The target is a bAvd-like domain-containing protein from Gammaproteobacteria: MSRQYRDAIISSEQMQIIKKFDTVVNYIYPIMQNAPRVHAVLRDKIINALFEQVDLFIKAGKSGQKSKLYLCDAGLANLRYLIRFATKSAQKIFTPRQHAVALTRISECGSMLNSWINKSK

The starting binder is an antibody Fv: VH: QVQLVQSGAEVKKPGSSVKVSCKASGGLNRFYEISWVRQAPGQGLEWMGGIILAFGIRNYAQKFQGRVTITADESTSTAYMELSSLRSEDTAVYYCARMYLSEDSLDSFSVWGQGTMVTVSS VL: QSVLTQPPSVSGAPGQRVTISCTGGNSNIAGGGQVHWYQQLPGAAPKLLIYGNDERPSGVPDRFSGSQSGTSASLAITGLQADDEADYYCQSISSNETHFFFGGGTQLTVL

A model of the two together, with the target as the first chain:
């Protein structure tokens, strides 16, 4: 199997996880646009983390390096922390249901990433 | 394919309670949201409340707050709706409906039970 | 504010086009909330017909379509058939995503 054909197969897994992660972005981004202005720093951090996660998935797919997949996993963990912080404290930017929806979609991306990590060995 | 199968019709007296069950044939995924929607004869659809299984989150319509309790048992793949202090106005068909929190059709009810007729009469 | 208003009835002849409106308060449709549509045939449970304003689930014919503009959403049915005679409901979610709301329903009669 040539490198170009193998890269195309890896690109397919990258495409699938990015497609699922689009559902995370599309859910969270409008919520952040409606966040109170007193939370602008937290809003910007979450928005940046969303798009940086897409960059991490692209880099992992292009490089084929397992270390890049572990960075993707760390990025998802960071998103879980930020969303929990935005939900449960005085911030209340997310309702409990919004938190549940966001975490469900992130969890699916995590499952897809775990499968990708296992195949990269 | 997931199917929601509800318990059979019930006849109740005013002041009593009813508990309707809703079994998911494919199992209850902890990422499901189960809602209850009723329809009185000749009337429209009315959302009563719902539960998100993974997080134990329950939301109830203001009209039913204090009278409705929604629960789920993952081991039996069954959700329940209990409505107390029944009145004749509670005569209706009661539906369970499901959404998967990661579906593109989020915030809509893609899967419905067959309905349970509850009649409240003296 | 959380009320979704539909006409109580609409009618059309076979082959024609009908539309059913759904008008929400400022916090529902105008606030970026999406509208979903259900068909309820006599004696049956509701069936999801349109979600996310304009998306069709698998198995729903393309003669059913949805649109949204401002505070109003519309369900359009083209090529009207006798089997389309049913009740139609619009539905949305509250702005904090904790409560669901249905419109009052629209009875479609095919003449």

The site is mostly helical, spanning target Tyr27, Asn34 and much of the stretch from Pro96 to Glu108, plus Thr95 in a loop. Numbering is sequential along each chain. All structures and binding effects are a model's presumably reasonable guesses, not measurements.

## Trial 1

Problem: How do heavy S102R and L106I together affect binding?

Solution: Predicted binding falls sharply. Heavy Ser102 hydrogen-bonds to target Lys20 and Glu108, and heavy Leu106 rests against target Tyr27 and Val101. The variant has no reliable pose, and neither swap can be singled out.

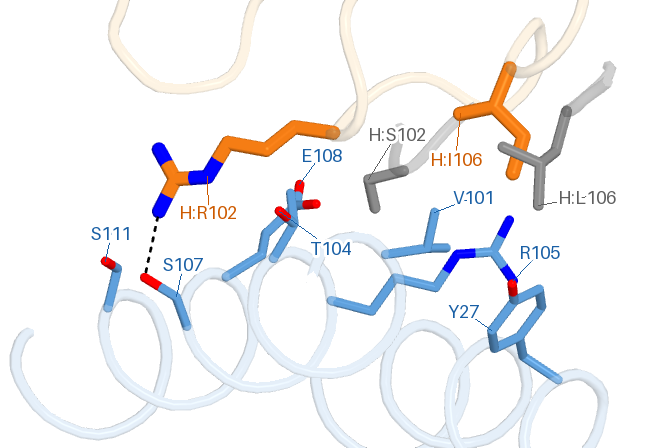
Heavy S102R and L106I near target Tyr27, Val101 and Glu108, with old side chains gray, new ones orange and target residues blue. Each close-up shows one of several predicted models, with close polar atoms joined by dashes; the description keeps to bonds found in a majority of the models.

## Trial 2

Problem: Which binds more strongly, heavy L106W or the working design?

Solution: The working design, by prediction. Tryptophan may be too bulky for leucine's place against target Tyr27 and Val101, though the variant's pose is too uncertain to tell.

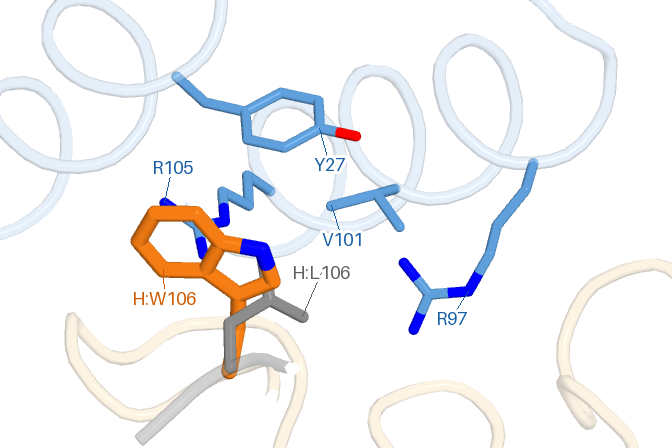
Heavy L106W near target Tyr27 and Val101.

## Trial 3

Problem: After light E97G, is binding tighter or weaker?

Solution: Tighter, the model suggests, so this becomes the working design. In CDR-L3, glutamate hydrogen-bonds to target Tyr27, forms a salt bridge with Arg97 and touches Gln98. Glycine makes only a backbone hydrogen bond to target Arg97. Heavy Glu33 and Asp107 already pair with that arginine, so another acid may be surplus.

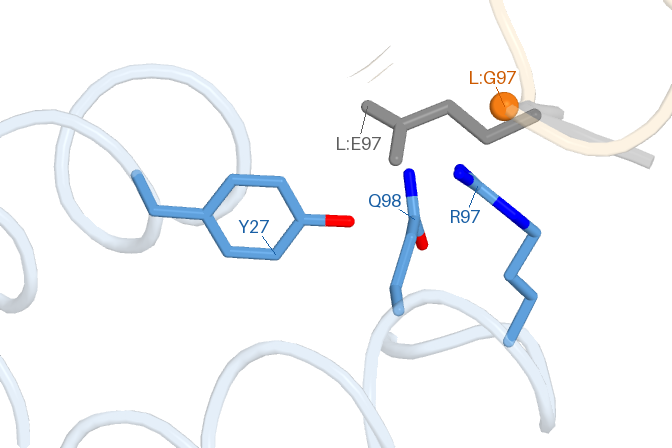
Light E97G near target Tyr27, Arg97 and Gln98.

## Trial 4

Problem: Should heavy L106P boost binding?

Solution: No, expect a steep decline. Proline keeps target Val101, touches Arg105 and makes a backbone hydrogen bond to Arg97, but loses Tyr27. Heavy Tyr100 also stops packing against target Glu108. Proline's rigid ring may distort CDR-H3.

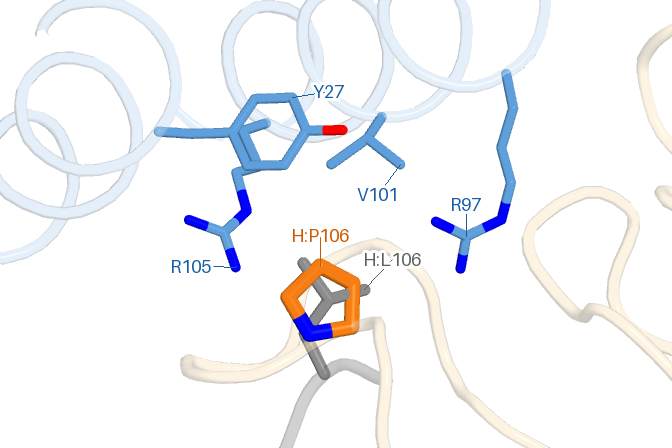
Heavy L106P near target Tyr27, Arg97, Val101 and Arg105.

## Trial 5

Problem: Are heavy E33Y and light I93V bad news for binding?

Solution: Yes, very bad news in the prediction. Heavy Glu33 forms a salt bridge with target Arg97, which light Ile93 only grazes. Losing the charge is a plausible cause, but the swaps come together and yield no dependable pose.

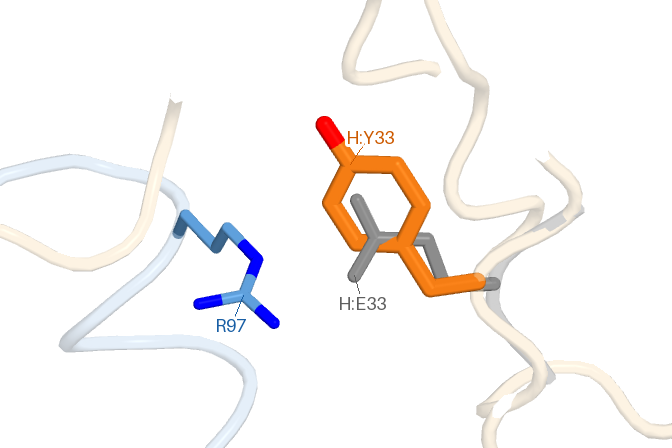
Heavy E33Y near target Arg97, with the variant laid onto the earlier design's pose.

## Trial 6

Problem: What do heavy S102T and light F100L do to binding?

Solution: Predicted binding is reduced. Threonine keeps serine's hydrogen bond to target Glu108 and adds contacts with Lys20, Thr104 and Arg105, while light position 100 loses a faint touch on target Arg97. Heavy Arg30 and Phe31 gain contacts, but heavy Glu33, Ile57 and Tyr100 lose packing, so the shift may cost more than it brings.

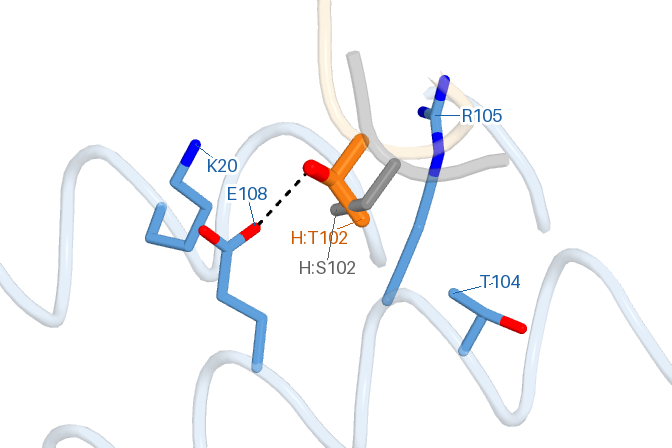
Heavy S102T near target Lys20, Thr104, Arg105 and Glu108.

## Trial 7

Problem: How does heavy Y100H with E103A rank against the working design?

Solution: The variant is predicted to bind more strongly, and both swaps are kept. Histidine only brushes target Glu108, which tyrosine hydrogen-bonds to and packs against. Alanine preserves glutamate's backbone hydrogen bond to target Arg105. Light Asn96 gains a backbone bond to target Gln98, while heavy Ile52 and Leu101 lose some packing. These contacts do not readily explain the gain.

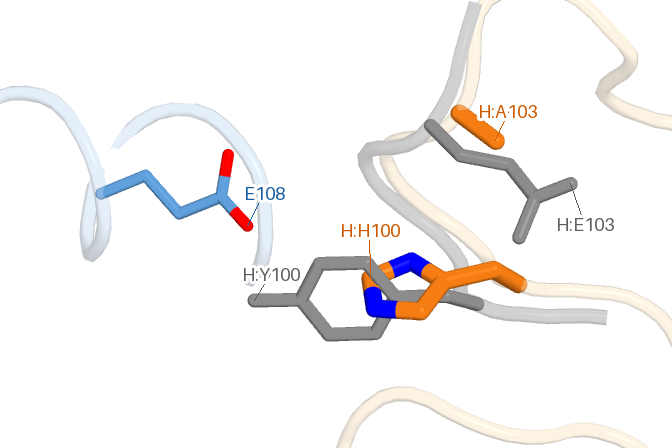
Heavy Y100H and E103A, with target Glu108.

## Trial 8

Problem: Do heavy I57V and S102L tighten or loosen binding?

Solution: They tighten it in the model, and both join the working design. In CDR-H2, valine keeps isoleucine's contact with target Pro96 and adds Arg97. Leucine trades serine's hydrogen bond to target Glu108 for packing against Thr104, Arg105 and Glu108. The carbon-rich parts of these polar residues may suit a nonpolar partner, though either swap could supply the gain.

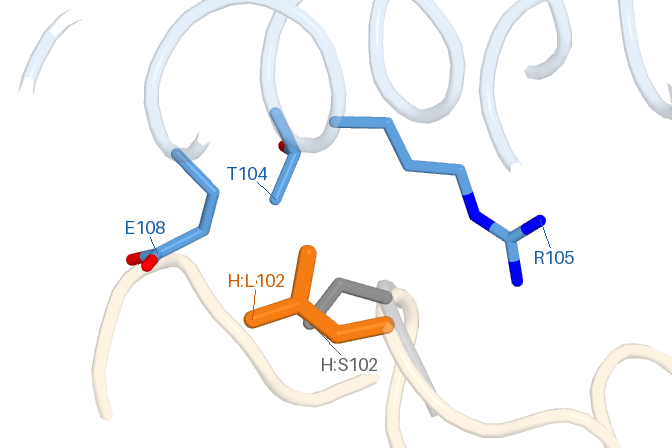
Heavy S102L near target Thr104, Arg105 and Glu108.

## Trial 9

Problem: Is a boost likely from heavy F31N with L106P?

Solution: No, a large drop is expected. In CDR-H1, asparagine scarcely reaches target Thr104, where phenylalanine packs. Proline again gives up target Tyr27 and picks up Arg97 and Arg105. Having done badly alone, it is the likelier cause.

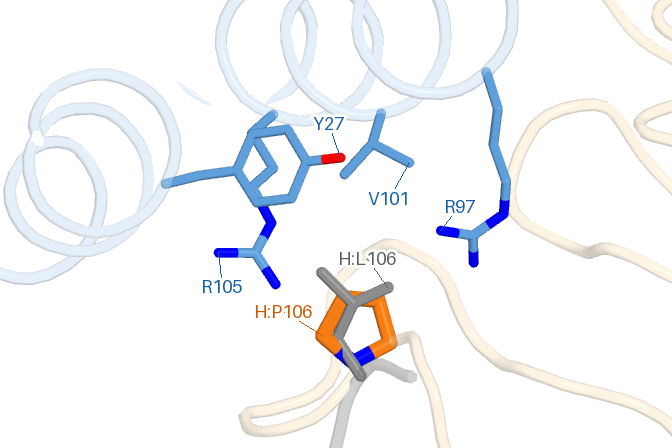
Heavy L106P near target Tyr27, Arg97, Val101 and Arg105.

## Trial 10

Problem: Do heavy A103G and D107Y hurt binding?

Solution: Yes, badly, the model predicts. Glycine keeps the backbone bond to target Arg105, but tyrosine exchanges aspartate's salt bridge with target Arg97 for a hydrogen bond to Tyr27. Light Asn96 also loses target Thr95. The missing charge is a reasonable suspect, although glycine could loosen the loop.

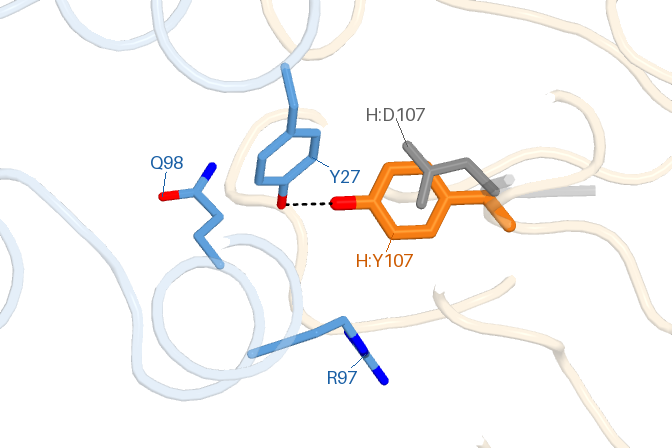
Heavy D107Y near target Tyr27, Arg97 and Gln98.

## Trial 11

Problem: What is the effect of heavy Y32K with light N96D?

Solution: Predicted binding is greatly reduced. Neither residue at heavy position 32 steadily touches the target, and aspartate keeps asparagine's packing on target Thr95 and backbone bonds to Thr95 and Gln98. The contacts leave the loss unexplained.

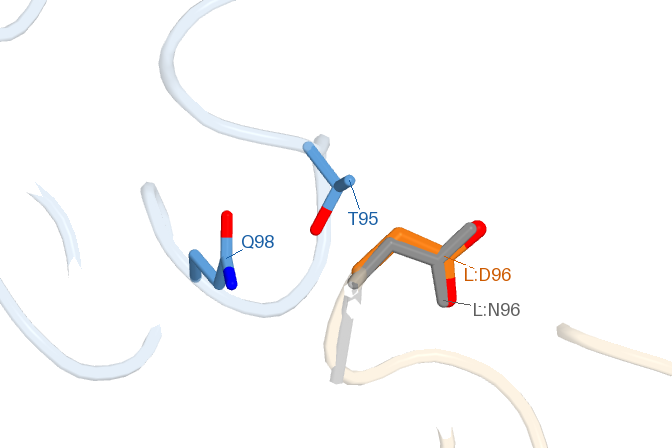
Light N96D near target Thr95 and Gln98.

## Trial 12

Problem: Which is the stronger binder, heavy L102F or the working design?

Solution: The working design, by a wide predicted margin. Phenylalanine keeps target Arg105 and Glu108 but loses Thr104. A flat ring probably fits this helix surface less well than leucine's branched side chain.

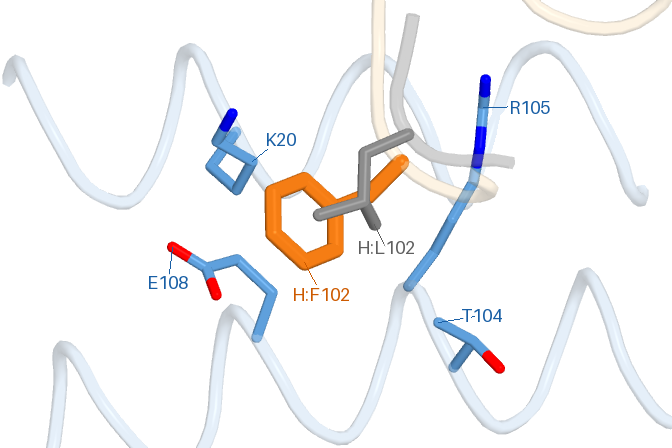
Heavy L102F near target Thr104, Arg105 and Glu108.

## Trial 13

Problem: With heavy L106P and light G33S, is binding stronger or weaker?

Solution: Much weaker, by prediction. Light position 33 makes no lasting target contact either way, but light Gly97 loses its bond to target Arg97. Proline keeps both target Tyr27 and Val101 here, so loop shape may matter more than whether it touches Tyr27.

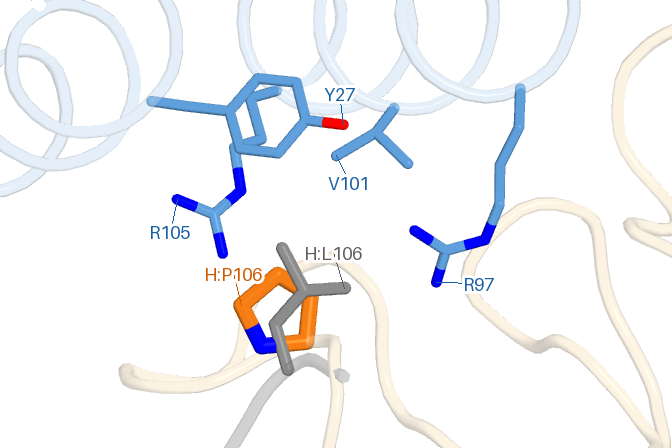
Heavy L106P near target Tyr27, Arg97, Val101 and Arg105.

## Trial 14

Problem: Should heavy L106Y improve binding?

Solution: No, expect a decline. Tyrosine keeps target Tyr27 and reaches Arg105 but loses Val101. As with tryptophan, an aromatic ring seems a poorer fit than leucine.

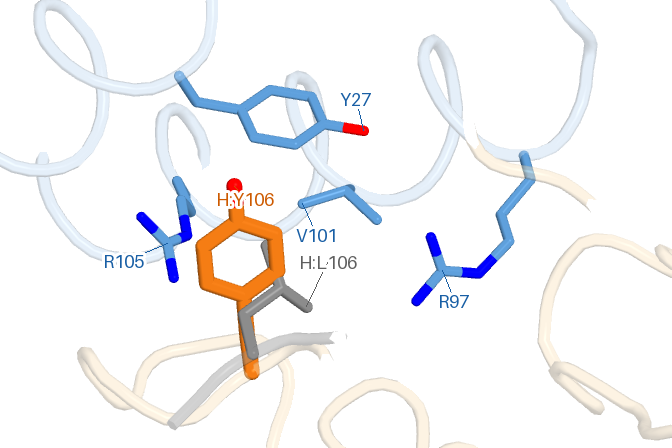
Heavy L106Y near target Tyr27, Val101 and Arg105.

## Trial 15

Problem: Is heavy D104P with light N96D bad for binding?

Solution: Yes, predicted binding weakens. Heavy position 104 has no stable target contact before or after, and light Asp96 still holds target Thr95 and Gln98. The contacts offer no explanation, though proline might constrain CDR-H3.

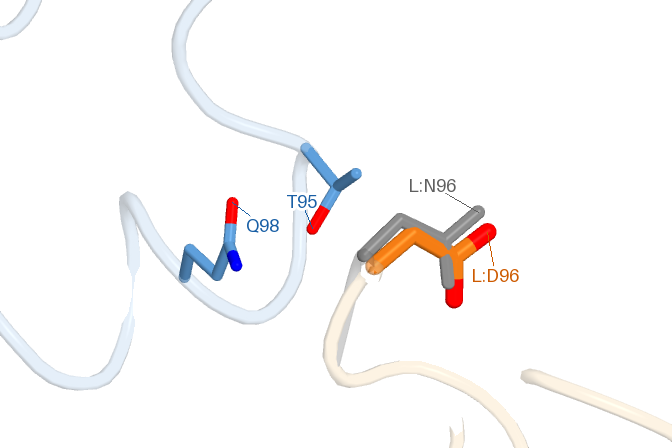
Light N96D near target Thr95 and Gln98.

## Trial 16

Problem: How do heavy F31N and light N96D change binding?

Solution: Predicted binding is about the same, and the working design stays. Heavy Asn31 mostly lets go of target Thr104, heavy Ile52 gains target Arg97, and light Asp96 keeps asparagine's contacts. Unless these swaps offset each other, both are tolerated, which points toward their partners in trials 9, 11 and 15.

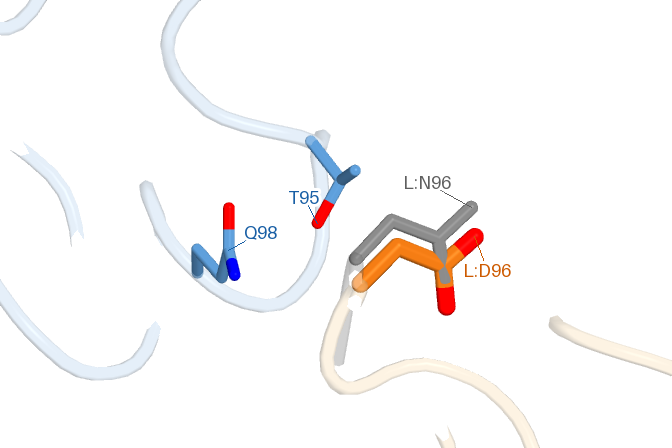
Light N96D near target Thr95 and Gln98.

## Trial 17

Problem: How does heavy L106P alone rank against the current working design?

Solution: It is predicted to bind far more weakly. No trustworthy pose emerges once leucine's packing against target Tyr27 and Val101 is removed, in keeping with proline's earlier losses.

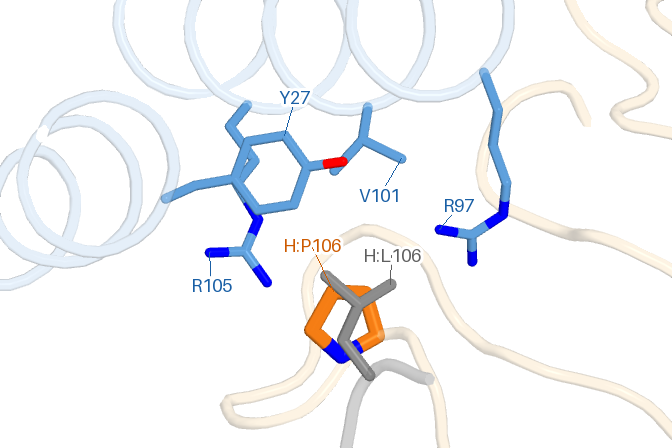
Heavy L106P near target Tyr27, Arg97, Val101 and Arg105.

## The resulting design

The best design comes from trial 8 and carries heavy I57V, Y100H, S102L and E103A with light E97G. It has a confidently modelled interface and is predicted to bind far better than the start.

Its sequence is: VH: QVQLVQSGAEVKKPGSSVKVSCKASGGLNRFYEISWVRQAPGQGLEWMGGIILAFGVRNYAQKFQGRVTITADESTSTAYMELSSLRSEDTAVYYCARMHLLADSLDSFSVWGQGTMVTVSS VL: QSVLTQPPSVSGAPGQRVTISCTGGNSNIAGGGQVHWYQQLPGAAPKLLIYGNDERPSGVPDRFSGSQSGTSASLAITGLQADDEADYYCQSISSNGTHFFFGGGTQLTVL

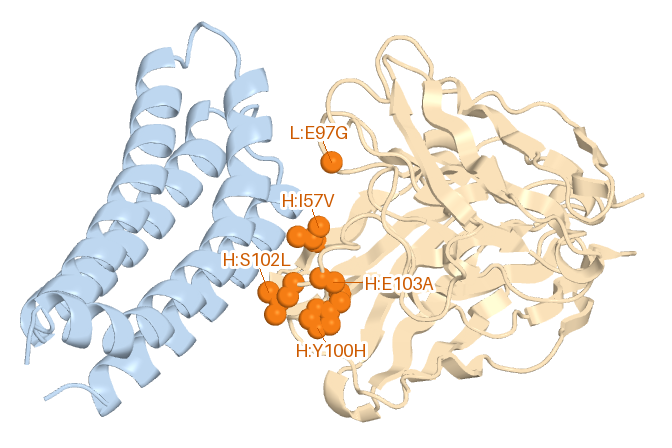
The whole final complex, with the target pale blue, the binder pale orange and side chains that differ from the start as orange spheres.

The predictions favor acids at heavy positions 33 and 107 to pair with target Arg97, but glycine over glutamate at light 97. They favor leucine at heavy 106, against target Tyr27 and Val101, and at heavy 102, against target Thr104, Arg105 and Glu108. Nonpolar heavy Ile52, Phe55 and Val57 cover target Pro96, Arg97, Ala100 and Leu103. Backbone hydrogen bonds from heavy Leu101 and Ala103 to target Arg105, and from light Asn96 to target Thr95 and Gln98, complete the main contacts.

The predictions argue against proline or large aromatics at heavy 106 and phenylalanine at heavy 102. Less certainly, since these swaps only appear in pairs, they also discourage tyrosine in place of either acid, lysine at heavy 32 and proline at heavy 104.